Client: Which surface of the target does this nanobody cover?

Consultant: The target is small ribosomal subunit protein eS19 from Candidatus Pacearchaeota. The binder covers a patch of helices and an adjoining loop, where acidic side chains mix with hydrophobic ones. Every structure and binding outcome here is computed, and none is measured.

Client: The target sequence is: MVKLSVVYDVESDKLVVALASEIQKIPELKMPEWAYFVKTSHGKERVPDNSEWWYFRAASILRQIYIKGKVGVGKLRTKYGTRKDRGHRPEKFVKASGKIIRTILQGFDKSGLTVLVKEKEFGRKLTKKGKEFIDSVANKLSREESLIKENN

The starting binder is: QVQLQESGGGLVQAGGSLKLSCTASGLTSSLVAMGWFRQIARKKREFVASIGIVTGKTNYLDSVKGRFIISRDDAKNTLYLQMNSLKPEDTAVYYCAALALRDYRGDFDNFDYWGQGTQVTVSS

Computed backbone of the complex, before any changes:
């Protein structure tokens, strides 16, 4: 029997924002110092020294592991890849940094949220703790949304 | 679709203070950062201050550090810029800006939404 969790009922963007907030509180998941230098430009309508992207990337990856069951680095690099503007030439797709993704996944392992498994190919799955972490955040969002819609 | 509305601009003498406000409306649940920019005449807009919604981390243009304080009231979806010890060089149109979460790709940190601007004039 397939059981749908509250994770599938809440809006994905809201869940990612809420997960990012909780992830930011976990020491093993803290943005490493070297990652701050990835975003160094100022004065061109950018968010300077933006550390928000790290926690949103981590939250998004964690949700992907929940939904897909097992996720490898290669598929994550493709998912978070970007198209590069090359002026008058056609845009080029560029895969995301493997170092960023591996660092995030290693943090999930250290905090007990995921475990590395080999079932034909290497990937990460959620532990019981990891599933409960996401479910707890989703349930909290669901309750908050119900309270807001309480107009009868 | 987020709409931003600034207020609080005006004329003030050098050394004075102003507090700018920016109210966000529409689909605000995926906002991840907000900030202030300013523009003198037809020059490029320059960054003034920003605040991250999750981390609360603030950043400031060096020339305004210690004089300007960015803050946010989450309950009212309102961003503030307290501007103290104002100088004639601070005269500009001040714009509120917001970044919304789109697809989690992580290296596109340009502000997506902009207000119409509010004029701040500092007389000597």
């Amino acid at each position: 029997m397939v059981k749908l969790s509250v994770v599938y009922d809440v809006e994905s963007d809201k869940l990612v924002v809420a997960l990012a907030s909780e992830i930011q509180k976990i020491p093993e998941l803290k943005m490493p110092e070297w990652a701050y230098f990835v975003k160094t430009s100022h004065g061109k309508e950018r968010v300077p020294d933006n550390s928000e992207w790290w926690y949103f990337r981590a939250a998004s990856i964690l949700r992907q592991i929940y939904i897909k069951g097992k996720v490898g680095v290669g598929k994550l690099r493709t998912k978070y890849g970007t198209r590069k503007d090359r002026g008058h030439r056609p845009e080029k797709f560029v895969k995301a940094s493997g170092k960023i993704i591996r660092t995030i996944l290693q943090g999930f392992d250290k905090s007990g949220l995921t475990v590395l498994v080999k079932e034909k190919e290497f990937g990460r799955k959620l532990t019981k703790k990891g599933k409960e972490f996401i479910d707890s955040v989703a349930n909290k969002l669901s309750r908050e949304e119900s309270l807001i819609k309480e107009n009868n | 679709q987020v709409q931003l509305q600034e207020s609080g601009g005006g004329l003030v003498q050098a050394g004075g203070s102003l507090k700018l406000s920016c109210t966000a409306s529409g689909l605000t649940s995926s906002l991840v950062a907000m900030g202030w920019f300013r523009q003198i005449a037809r020059k490029k807009r320059e960054f003034v201050a920003s605040i991250g919604i999750v981390t609360g981390k603030t950043n400031y243009l060096d020339s305004v550090k210690g004089r300007f304080i960015i803050s946010r009231d989450d309950a009212k979806n309102t961003l503030y810029l307290q501007m103290n010890s104002l100088k004639p060089e601070d005269t500009a149109v001040y714009y509120c800006a917001a970044l919304a979460l789109r697809d989690y790709r992580g290296d596109f940190d340009n502000f997506d939404y902009w207000g119409q601007g509010t004029q701040v004039t500092v007389s000597s």

Call the best design so far the template. Would Val54Ile + Thr55Pro + Arg105Lys outcompete it?

Consultant: In CDR2, Val54 rests against target Ala20, Ser21, Gln24 and Phe56, and both it and Thr55 hydrogen-bond to target Glu52. In CDR3, Arg105 bonds to the target's Gly81 backbone. The mutant is predicted to lose. It has no reliable pose; proline may disrupt CDR2's backbone bonding, but its effect isn't isolated.

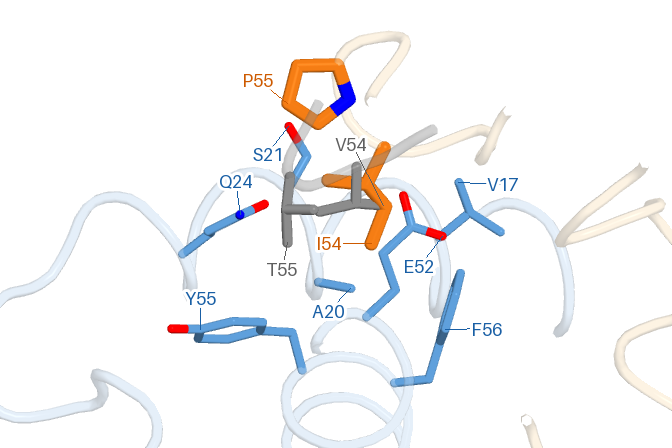
Val54Ile and Thr55Pro near target Glu52 and Phe56, with old side chains gray, new ones orange and target residues blue. Dashes in these pictures mark polar contacts in a single prediction; a bond that most other predictions lack is treated as absent in the text.

Client: If the template acquires Arg105Ala + Gly106Tyr, which way does binding move?

Consultant: Arg105 has that bond to target Gly81, while Gly106 grazes target Trp53. Downward, the prediction says. No convincing placement emerges, so either a lost bond or crowding by tyrosine could be responsible.

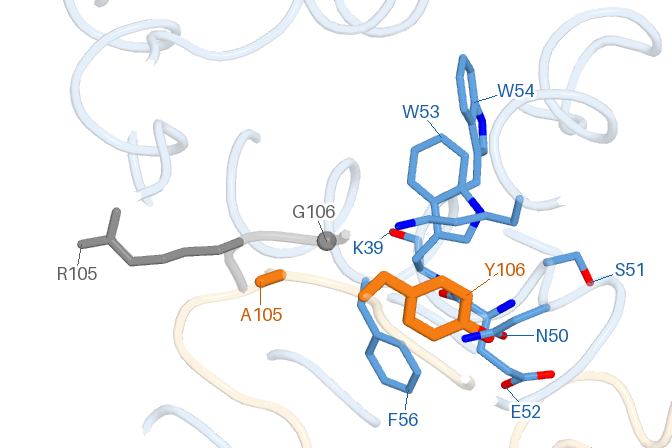
Arg105Ala and Gly106Tyr, with target Trp53 and Phe56.

Client: How do you rate Asp109Tyr?

Consultant: Asp109, in CDR3, pairs backbone to backbone with target Val47. The mutation is predicted to be beneficial, and it joins the template. Tyrosine keeps the pairing and leans on target Thr40, while binder Tyr104 gains contact with target Lys79. Added packing may help, as may removing a negative charge beside an acidic loop.

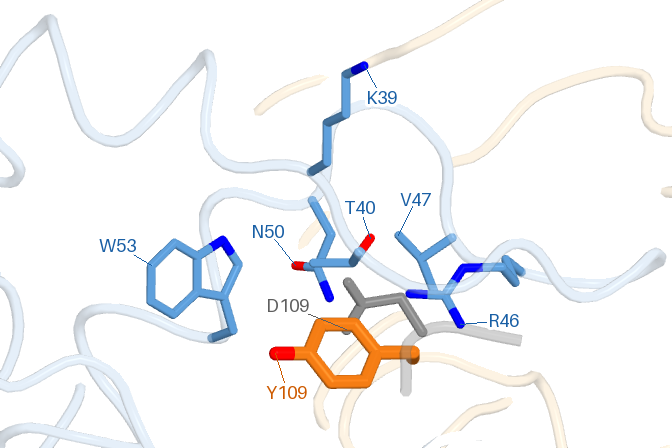
Asp109Tyr beside target Thr40 and Val47.

Client: Would Tyr109Pro outcompete this template?

Consultant: It replaces the tyrosine touching target Thr40 and Val47. Plausibly not; they are predicted to be evenly matched, and Tyr109 stays. Proline, which lacks a backbone NH, loses the pairing and meets target Trp53 in a shifted pose. Binder Tyr104 gains target Phe56 and Arg57, which may compensate.

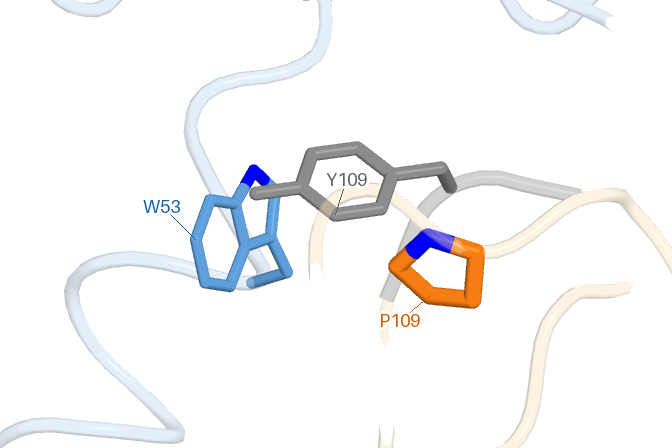
Tyr109Pro with target Trp53.

Client: Suppose the template takes Ser30Thr + Leu101Val + Asp112Gln. Where does binding go?

Consultant: Ser30, in CDR1, skims target Glu11, Asp13, Lys14 and Val17. In CDR3, Leu101 lies against target Asp13, Val16 and Val17, and Asp112 has no lasting contact. Predicted binding goes up, and all three carry forward. Thr30 makes only glancing contact and neither Val101 nor Gln112 holds the target steadily, though binder Asn110 gains a hydrogen bond to target Ser41. These contacts don't clearly explain the gain.

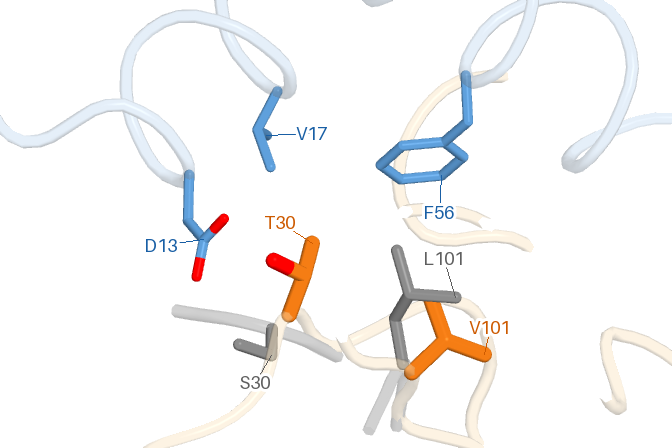
Ser30Thr and Leu101Val, with target Asp13, Val17 and Phe56.

Client: What is your rating of Ile53Tyr?

Consultant: Ile53, in CDR2, bonds through its backbone to target Glu52. Harmful, by the prediction. That bond survives, but binder Lys57, Arg105 and Tyr109 lose contacts with target Asp49, Lys79 and Ser41, respectively. The larger ring perhaps nudges the binding loops out of place.

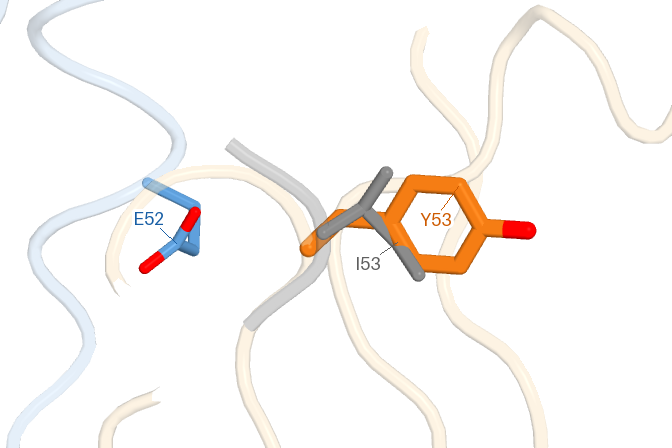
Ile53Tyr beside target Glu52.

Client: Would Val54Phe + Phe108Tyr + Phe111Met beat the template?

Consultant: Val54 sits against target Ala20, Gln24 and Phe56. In CDR3, Phe108 lies on target Trp53 and Phe56, while Phe111 covers target Arg46 and Val47 and pairs with the Glu45 backbone. No, it is expected to lose badly. There is no dependable pose. Three hydrophobic contacts change shape together, so none can be singled out.

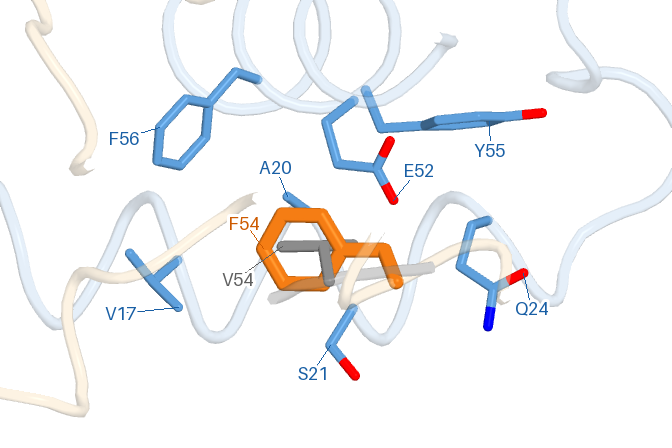
Val54Phe near target Ala20, Gln24 and Phe56.

Client: With Phe111Leu alone, which direction does binding take?

Consultant: This removes the ring lying over target Arg46 and Val47. Predicted binding falls steeply. The mutant cannot be placed with confidence, which suggests that hydrophobicity is not enough here and the broad, flat ring matters.

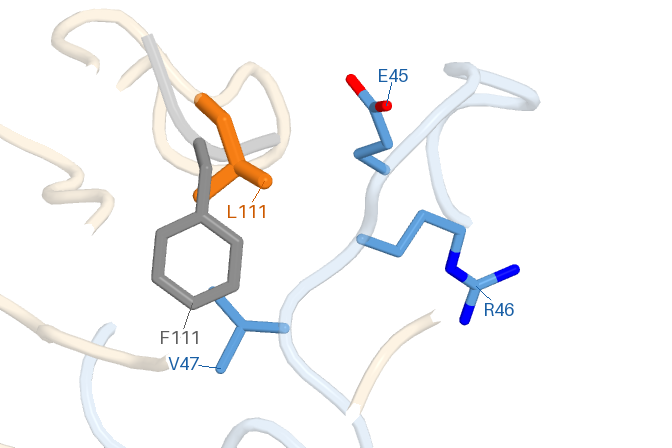
Phe111Leu with target Glu45, Arg46 and Val47.

Client: And how does Phe111Tyr rate?

Consultant: It adds a hydroxyl to that same ring on the target loop. Very harmful, the prediction indicates. Tyr111 still touches target Val47 but loses Arg46 and the Glu45 backbone bond. Binder Ala33, Lys57 and Asn59 also lose contacts with that loop. The site seems to suit phenylalanine's shape and its nonpolar tip.

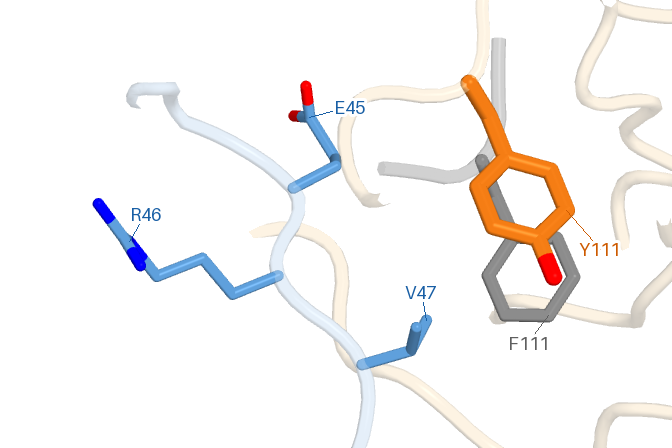
Phe111Tyr with target Glu45, Arg46 and Val47.

Client: Could Gly52Pro + Val54Gln + Asn110Met outcompete the template?

Consultant: Gly52, in CDR2, brushes target Glu52, and Val54 occupies its helical patch. Asn110, in CDR3, bonds to target Ser41 and touches Gly43. No, it is predicted to trail far behind, with no trustworthy pose. A stiffened backbone, a polar group on a largely hydrophobic patch or a lost hydrogen bond could each contribute.

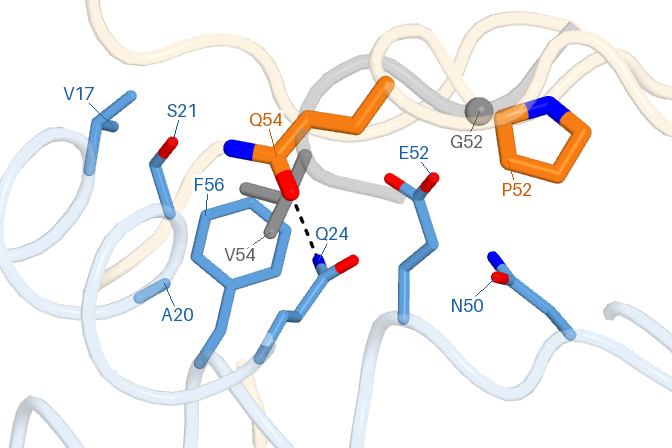
Gly52Pro and Val54Gln near target Gln24, Glu52 and Phe56.

Client: If it acquires Gly52Leu + Asn110Gln instead, how does binding move?

Consultant: Again, the old residues meet target Glu52, Ser41 and Gly43. Sharply downward, as modelled. No clear pose results. Binder position 52 may lack room for a side chain, or 110 may need asparagine's length, but neither is changed alone.

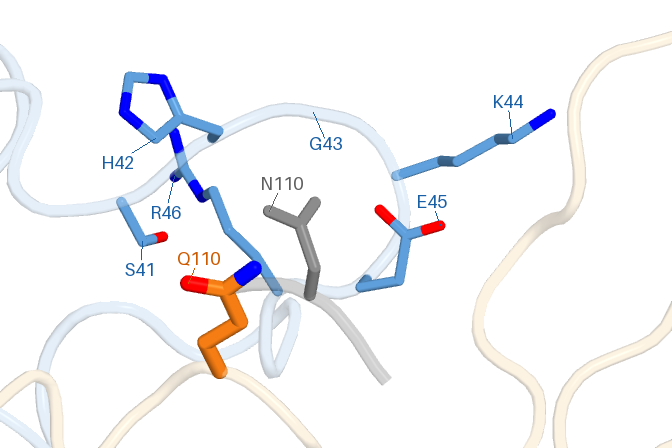
Asn110Gln near target Ser41 and Gly43.

Client: Rate Lys57His + Asn59Tyr + Arg105Ser.

Consultant: Lys57 and Asn59, in CDR2, bond to the target backbone at Asp49 and Pro48. Arg105 now bonds to the backbone of target Lys79, close to its like charge. The set is expected to be harmful. His57 only grazes target Ser51, Tyr59 has no steady partner, and Ser105 touches target Tyr80. Losing three hydrogen bonds probably outweighs any relief from repulsion.

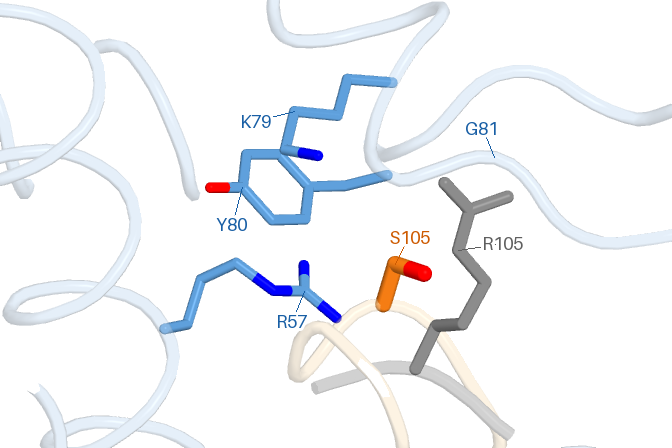
Arg105Ser near target Lys79, Tyr80 and Gly81.

Client: Would Thr30Ser + Asp107Ser win against the template?

Consultant: Thr30 lightly touches target Asp13 and Val17, and Asp107, in CDR3, has no stable contact. Yes, it is predicted to win, and it becomes the template. Ser30 restores the starting residue, and Ser107 skims target His42, Pro48, Asp49 and Trp53.

The pose shifts: binder framework residues Phe37 and Phe47 settle on target Val47, and binder Thr55 bonds to target Ser51, while the salt bridge from binder Arg45 to target Glu45 goes. Shedding a negative charge near target Asp49 may permit this, though the two mutations aren't separated.

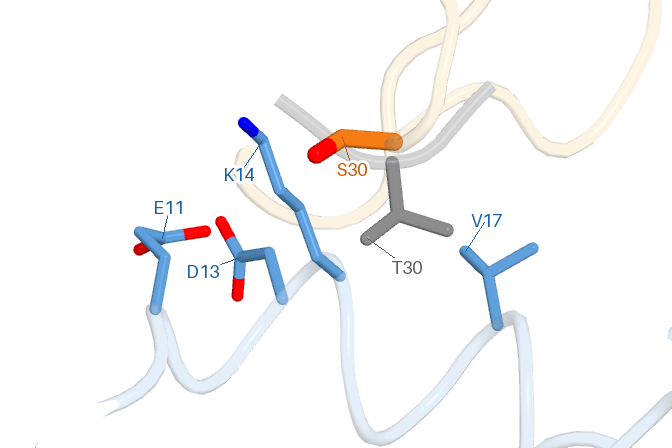
Thr30Ser with target Asp13, Lys14 and Val17.

Client: Where would binding head with Val101Tyr + Tyr104His + Phe108Trp?

Consultant: In this pose, Val101 meets target Asp13 and Phe56, and Phe108 meets target His42 and Arg46. Tyr104 lies against target Asp49 and Phe56, hydrogen-bonding to Asp49 and the Trp53 backbone. Computed binding drops a long way. The binder shifts, with Tyr101 reaching target Val16, Phe56 and Ser60, Trp108 moving to target Trp53 and Phe56, and His104 just brushing target Lys79. The larger rings apparently cannot replace the lost contacts, but the blame can't be divided.

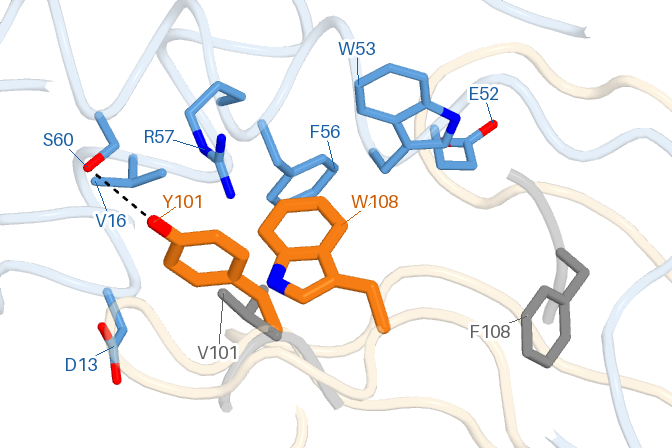
Val101Tyr and Phe108Trp, with target Val16, Trp53, Phe56 and Ser60.

Client: How would you rate Tyr104Phe by itself?

Consultant: It removes only the hydroxyl from the residue bonded to target Asp49 and Trp53. Strongly harmful, according to the prediction. Both bonds vanish, and in a shifted pose Phe104 lies among target Val16, Phe56, Ser60 and Tyr80. The framework contacts with target Val47 go too. The hydroxyl likely anchors the template's arrangement.

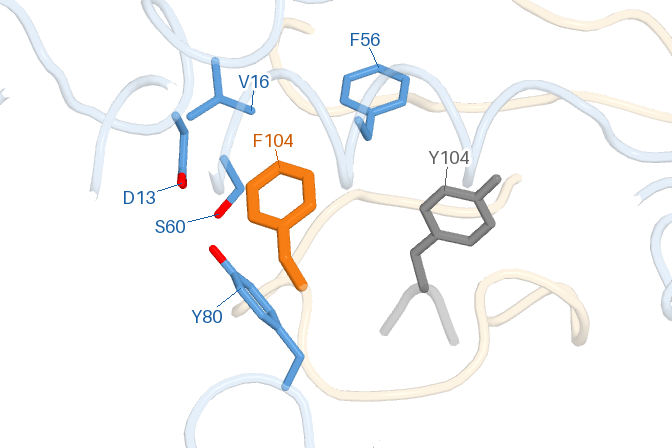
Tyr104Phe with target Val16, Phe56, Ser60 and Tyr80.

Client: Which design comes out best overall?

Consultant: The one carrying Leu101Val + Asp107Ser + Asp109Tyr + Asp112Gln. It is predicted to bind far better than the start, with moderate confidence in its interface.

Its sequence is: QVQLQESGGGLVQAGGSLKLSCTASGLTSSLVAMGWFRQIARKKREFVASIGIVTGKTNYLDSVKGRFIISRDDAKNTLYLQMNSLKPEDTAVYYCAALAVRDYRGSFYNFQYWGQGTQVTVSS

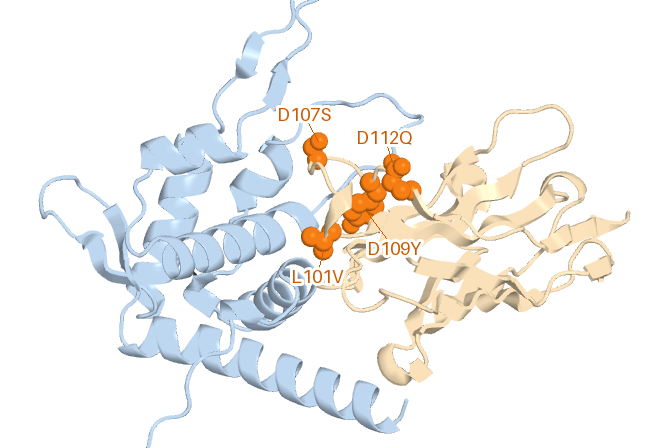
The whole final complex, with the target pale blue, the binder pale orange and side chains that differ from the start as orange spheres.

Client: So what does this target want from a binder?

Consultant: The predictions favor aromatic rings around target Val47, supplied by binder Phe37, Phe47, Tyr109 and Phe111, with Phe108 on target His42 and Arg46. They favor compact valines at binder positions 32, 54 and 101 around target Phe56, and hydrogen bonds from binder Thr55, Asn59 and Tyr104 to the target stretch from Pro48 to Trp53. They also lean toward a less acidic CDR3: every gain removes an aspartate, although only Asp109Tyr does so alone.

The clearest things to avoid in the binder are leucine or tyrosine at 111, phenylalanine at 104 and, less severely, tyrosine at 53. Replacing Gly52, Val54 or Asn110 also looks risky, though that evidence comes only from combined mutations.